# Nanobody variants against a Chromobacterium TonB domain

Target, a TonB C-terminal domain-containing protein from Chromobacterium: MPAGSGKTGAGAEGDRGALYAPAYLENPQPSYPERSRQQGEEGVVLLKVRVGVNGRALAVELARSSGFRRLDQSALETVSRWRFAPAVRNGSAIESTLTVPIRFQAGG

Starting nanobody (VHH): QGQLVESGGGLVQPGGSLRLSCADAGSYLSITSMGWYRQAPGKERELVARIDVGGNTDYADFVKGRFTISRDNAKSTLYLQMNSLKPEDTAMYYCAKVVRDDDDREYTYWGQGTRVTVSA

Predicted structure:
Amino acid sequence: MPAGSGKTGAGAEGDRGALYAPAYLENPQPSYPERSRQQGEEGVVLLKVRVGVNGRALAVELARSSGFRRLDQSALETVSRWRFAPAVRNGSAIESTLTVPIRFQAGG
Amino acid sequence: QGQLVESGGGLVQPGGSLRLSCADAGSYLSITSMGWYRQAPGKERELVARIDVGGNTDYADFVKGRFTISRDNAKSTLYLQMNSLKPEDTAMYYCAKVVRDDDDREYTYWGQGTRVTVSA
Repeated sequence: MPAGSGKTGAGAEGDRGALYAPAYLENPQPSYPERSRQQGEEGVVLLKVRVGVNGRALAVELARSSGFRRLDQSALETVSRWRFAPAVRNGSAIESTLTVPIRFQAGG
Repeated sequence: QGQLVESGGGLVQPGGSLRLSCADAGSYLSITSMGWYRQAPGKERELVARIDVGGNTDYADFVKGRFTISRDNAKSTLYLQMNSLKPEDTAMYYCAKVVRDDDDREYTYWGQGTRVTVSA
């Protein structure tokens, strides 16, 4: 018979980086700007996000442009409103930084 | 990092309105917390209103619903709509933004200010 027994593990098992992907966070994808879609603009925006202990962004910076300002701005604006699971160290939420890729792909 | 340039100050009668603008040249590269501060002659600089990265706002108690902070990220411009102005609102008004360097040191970066004078 298996017995369920919870023993706290070492600190590494409790540590994690910030997350944006879990469905419960309900983070919407950025809208494809209408003029960008009409003009065939595509690419990947990389955003550097500083996440506070409460899971809100403290800063969102453009780490790598898609090559198109409208795409970059759509990504920046949307991700600035996202919610994050904060990073955890030794059982406590901590401030951290993560990179968020946003892909814009026309046609489909 | 861009420079902050305030405008929209001036002389206005009590009860009047002004809209301050703060252009942040080059800010399309980032979204950070920003705010408006004021300093009357002989007084310390004090917070008026601020807006965080996600768009949440916070106001000093003396504002009492008379001022509204807003931001247009596409135009890289911060606004302060000031209504029902009183003589005690007379001050130099400054735009500020939070900047972090590569070592995660946080600084407040200030504009040059725009003067608001409220007098009969």

The site centered on the target's L58 to L62 strand, flanked by helical residues R69, L76 and S80 and by the charged R50 and E95. In the starting binder, CDR1 residues L29 and I31 made backbone hydrogen bonds with that strand, V53 in CDR2 lay against target A57, L58 and S80, and CDR3 formed salt bridges to R50 and E95. Numbering is sequential along each chain and follows no antibody scheme.

All structures and outcomes came from computational prediction, and none was confirmed by experiment. Each round mutated the incumbent, the best design so far, and was compared with it.

## Round 1

S30->I/V53->I scored far below the starting design. Binder S30 had rested against target E61, and V53 against A57, L58 and S80, but the variant could not be placed reliably. Added bulk close to the strand was a possible cause, though neither mutation was tested alone.

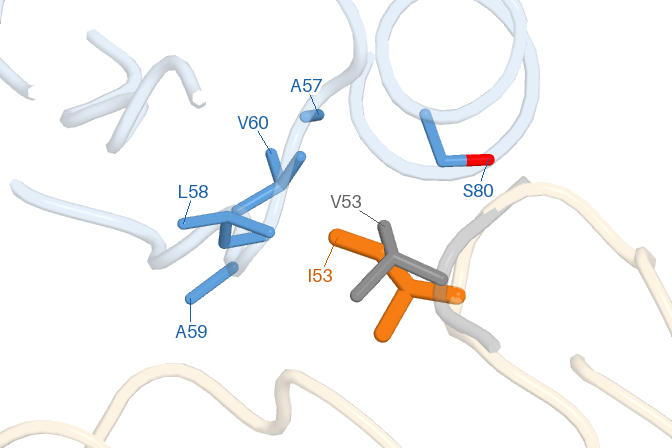
V53->I overlaid on the earlier pose near target A57 to V60 and S80, with the old side chain gray, the new one orange and target residues blue. Each close-up shows one of several predicted models, with close polar atoms joined by dashes; the description keeps to bonds found in a majority of the models.

## Round 2

With S30->Y/V53->L, predicted affinity fell sharply. An aromatic ring replaced the serine beside target E61, a longer aliphatic chain replaced the valine beside L58, and no dependable binding mode emerged. Crowding at one or both positions was again plausible.

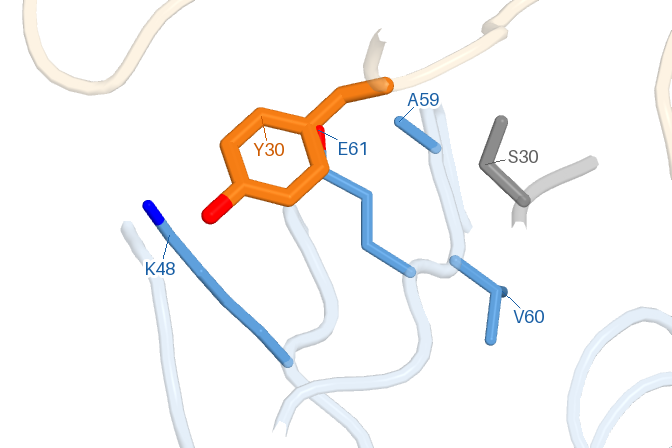
S30->Y superimposed on the earlier pose, with target K48, A59, V60 and E61.

## Round 3

I31->V/V53->Y was computed to be strongly unfavorable. Binder I31 had hydrogen-bonded to the target's V60 backbone while its side chain met L76 and S80. The variant's placement was uncertain, so lost hydrophobic contact at 31 and an oversized ring at 53 remained conjectures. The starting design stayed the incumbent.

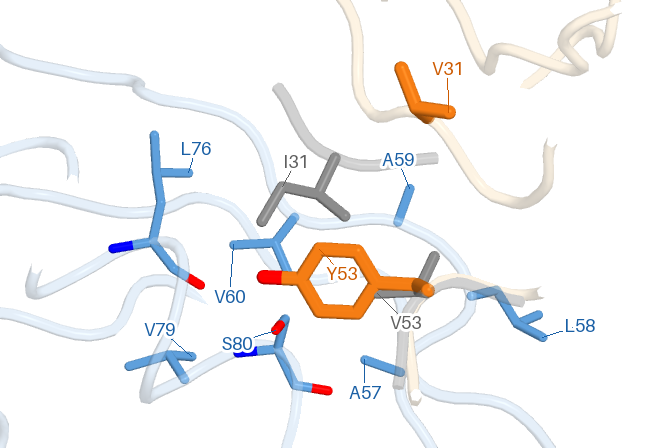
V53->Y and I31->V on the earlier pose, among target A57 to V60, L76, V79 and S80.

## Round 4

L29->R/S33->P/N56->S scored far above the starting design and became the incumbent. Binder R29 kept the backbone bond to target L62 and also leaned against that residue, as arginine's long aliphatic stem allows. P33 grazed target L58, where serine had made no lasting contact, and CDR2 position 56 lost a faint contact with target R56. Proline may have stiffened CDR1 in a suitable shape, but the three effects could not be separated.

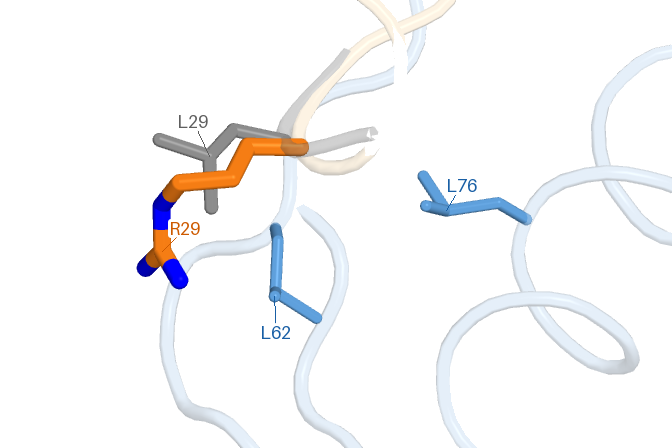
L29->R beside target L62 and L76.

## Round 5

Y28->F/I31->M/G54->P left predicted affinity about level and was not kept. In CDR1, F28 retained target R69 but lost tyrosine's contact with Q73 and its hydrogen bond to D72. M31 reproduced the isoleucine's contacts, while P54 in CDR2 settled against target R56 instead of skimming S80 and R81. The changes may have been individually minor or may have cancelled.

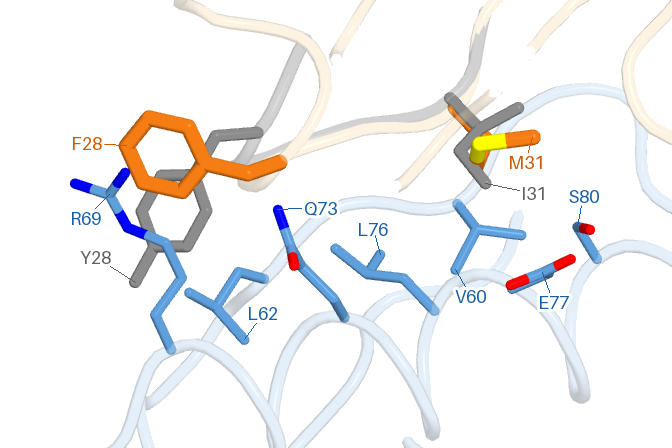
I31->M and Y28->F with target V60, L62, R69, Q73, L76, E77 and S80.

## Round 6

T32->M/P33->Y was expected to hurt considerably. Binder T32 and P33 had only brushed target A59 and L58, respectively, yet replacing them left no trustworthy pose. Such light contacts hardly explained the loss, which may have reflected crowding or a change in CDR1 shape.

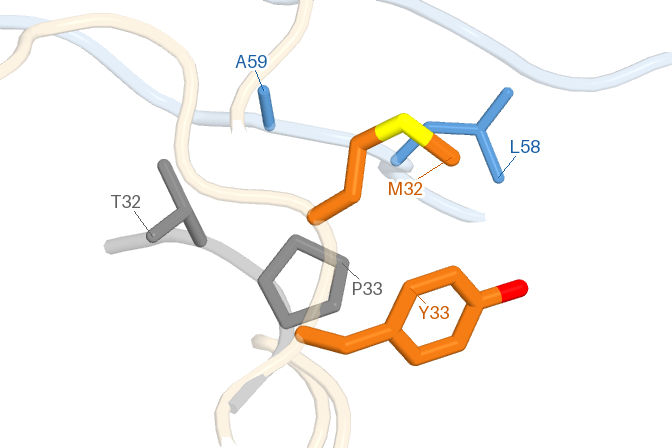
T32->M and P33->Y overlaid on the earlier pose at target L58 and A59.

## Round 7

Y28->F/T32->L raised predicted affinity, and both mutations were carried forward. F28 again kept only target R69. L32 made fuller contact with target A59 than threonine had, and binder I31 gained a contact with E77. Leucine covering the small nonpolar A59 was a reasonable explanation, although that mutation was not isolated.

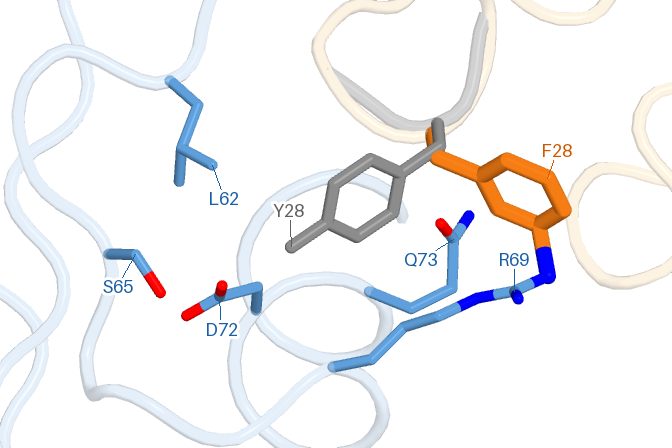
Y28->F near target L62, S65, R69, D72 and Q73.

## Round 8

The single mutation P33->T scored far below the incumbent. Proline had made only glancing contact with target L58, but with threonine the binder had no reliable placement. This suggested that proline mattered through its ring, which restricts the backbone and could hold CDR1 in register with the strand.

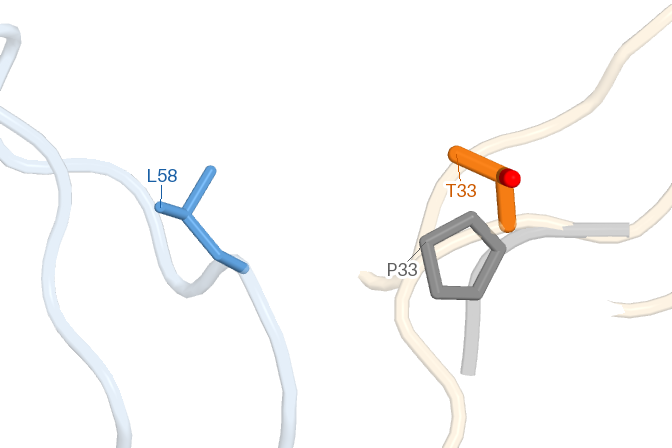
P33->T on the earlier pose, next to target L58.

## Round 9

S30->I/L32->Y/R100->F was computed to be unfavorable. I30 still met target E61, Y32 exchanged A59 for a marginal contact with L58, and binder I31 lost E77. In CDR3, F100 lay against target R50, L58 and A59, removing a like-charge pairing with R50 but also the salt bridge to E95, while binder D104 gained contact with R50. The lost contacts may have outweighed the new ones.

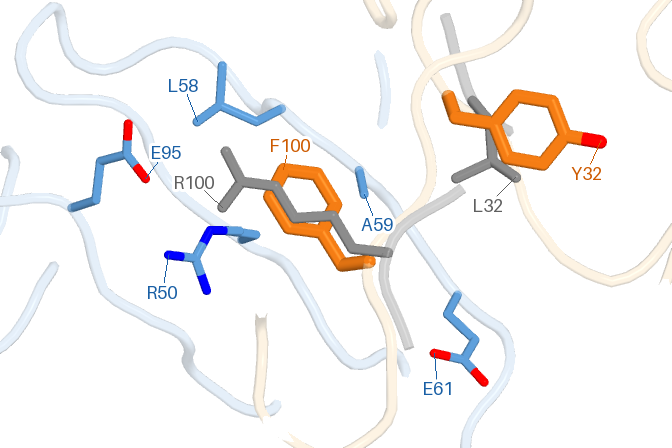
R100->F and L32->Y with target R50, L58, A59, E61 and E95.

## Round 10

Predicted affinity dropped steeply with P33->M. The light touch on target L58 gave way to a complex that could not be modelled with confidence. A flexible hydrophobic residue had now fared like the small polar threonine, supporting the inference that position 33 depended on proline's backbone constraint.

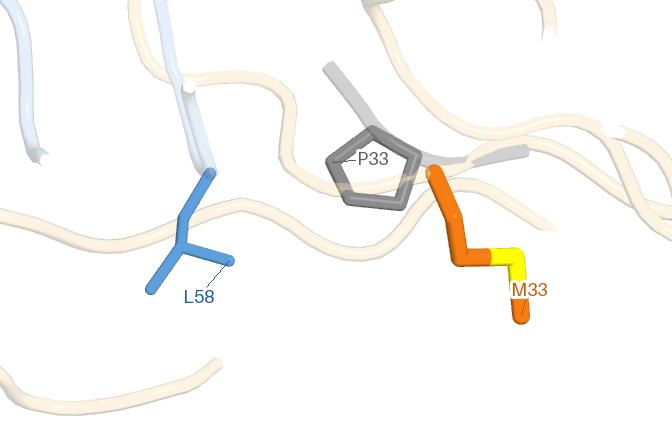
P33->M superimposed on the earlier pose beside target L58.

## Round 11

L32->Y/D101->R scored about even with the incumbent, which was retained. Y32 kept target A59 and reached E61, forming a hydrogen bond to it. In CDR3, R101 made a backbone hydrogen bond to target R50, which aspartate had scarcely reached. Binder I31 lost E77, and the added polar contacts brought no net predicted gain.

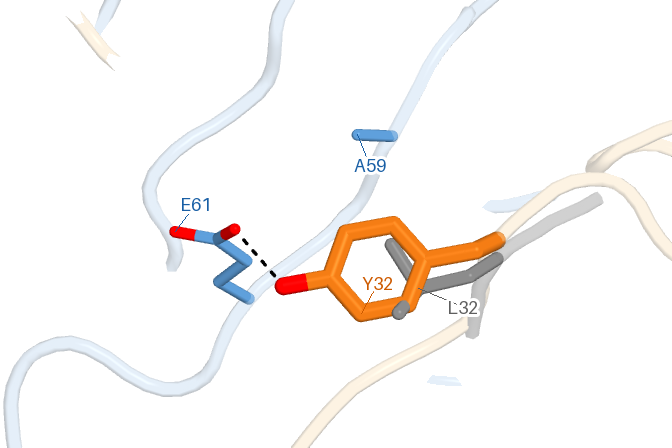
L32->Y with target A59 and E61.

## Round 12

S27->Y/F28->M/S56->K was computed to be highly unfavorable. Binder S27 had lacked a stable partner, F28 had rested on target R69, and S56 lay just within reach of target R56. Lysine could have been repelled by that arginine, but without a credible pose the cause stayed unresolved.

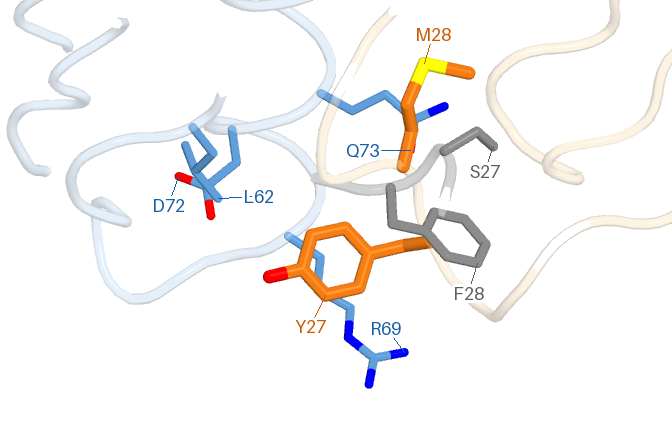
F28->M and S27->Y near target L62, R69, D72 and Q73.

## Round 13

R29->L/L32->D was expected to hurt badly. Binder R29 had engaged target L62 and L32 had covered A59, whereas the variant found no convincing placement. Putting a carboxylate against nonpolar A59 and near acidic E61 may have been costly, as may undoing the arginine from round 4.

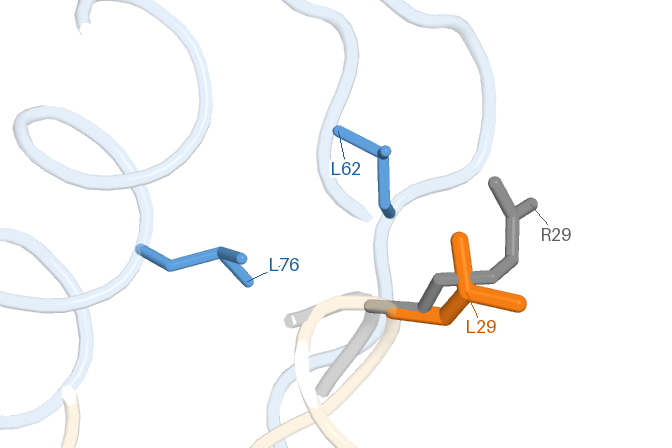
R29->L beside target L62 and L76.

## Round 14

F28->D made little difference to predicted affinity and was not adopted. The ring's contact with target R69 was replaced by a backbone hydrogen bond to Q73. That two such different side chains scored alike suggested that position 28 did not require an aromatic residue.

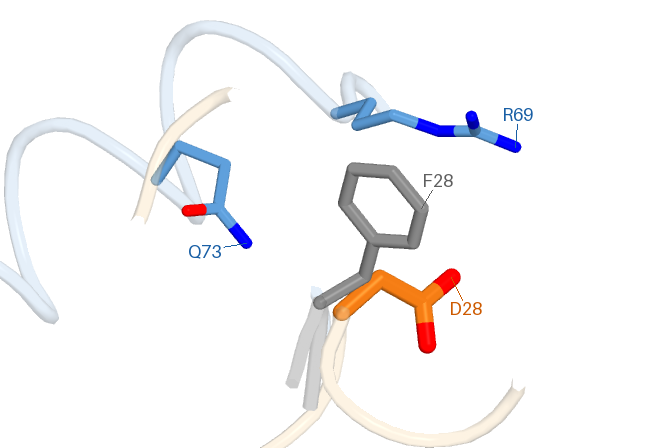
F28->D with target R69 and Q73.

## Round 15

V53->A scored above the incumbent and replaced it. Valine had touched target A57, L58 and S80, whereas alanine touched A57 and A59 and formed a backbone-to-backbone hydrogen bond with L58. Binder P33 and D52 closed onto L58, and G54 gained a backbone hydrogen bond to target R56, although I31 lost E77 and S80 and L32 lost A59.

The smaller side chain probably let CDR2 approach closely enough to pair with the strand. That reading also fitted the larger residues at 53 in rounds 1 to 3, though each had come with a second mutation.

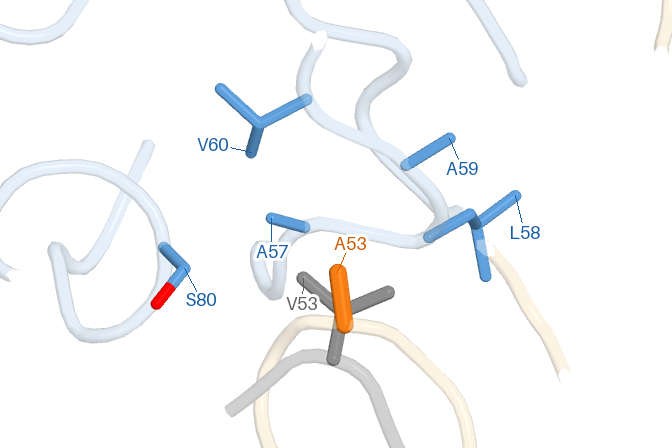
V53->A among target A57 to V60 and S80.

## Round 16

With F28->S/R29->L/D52->F, predicted affinity fell a long way. The binder shifted, leaving S28 and L29 without their former target partners R69 and L62. In CDR2, position 52 moved from target L58 to L25 and E26, and framework A74 lost its backbone hydrogen bond to target E77. The bulky phenylalanine may have displaced CDR2, or a loosened CDR1 may have allowed the move.

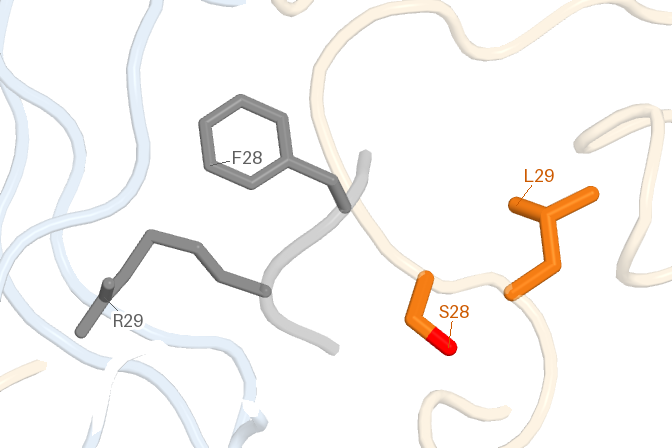
R29->L and F28->S with the old binder overlaid on the new pose and no target residue near enough to draw.

## Final design

The best design overall came from round 15: QGQLVESGGGLVQPGGSLRLSCADAGSFRSILPMGWYRQAPGKERELVARIDAGGSTDYADFVKGRFTISRDNAKSTLYLQMNSLKPEDTAMYYCAKVVRDDDDREYTYWGQGTRVTVSA

It carried Y28->F/L29->R/T32->L/S33->P/V53->A/N56->S, scored far above the start and had a confidently predicted interface.

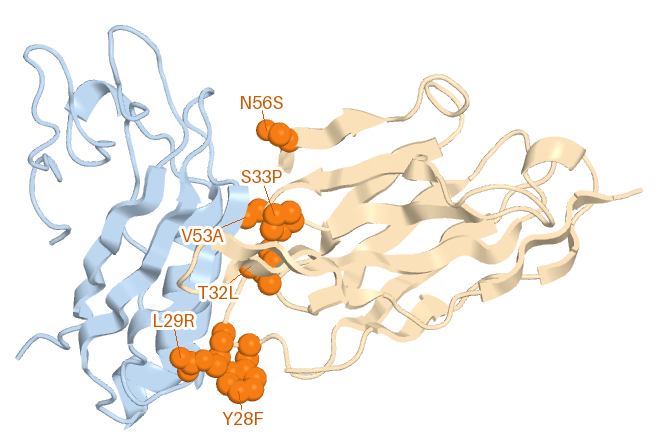
The whole final complex, with the target pale blue, the binder pale orange and side chains that differ from the start as orange spheres.

## What the target wants from a binder

The predictions favored backbone pairing along the target's A57 to L62 stretch: binder R29 with L62, I31 with V60, A53 with L58 and G54 with A57. The clearest side-chain preferences, each backed by single mutations, were proline at 33, against target L58 and A59, and the small alanine over valine at 53.

With less direct support, they favored arginine at binder 29 against target L62, a hydrophobic residue at 31 facing L76, and leucine at 32, which ended alongside S30 against target E61. Binder position 28 accepted either phenylalanine or aspartate. At the edges, framework N73 and A74 made backbone hydrogen bonds to target Q73 and E77, while in CDR3, D102 formed a salt bridge with target K48 and R100 lay against R50 despite their like charges.

The predictions argued against replacing P33 and, from combined mutations only, against bulk at binder 52 or 53, an acid at 32 or leucine at 29. Overall, they favored side chains that let CDR1 and CDR2 lie close along the target strand.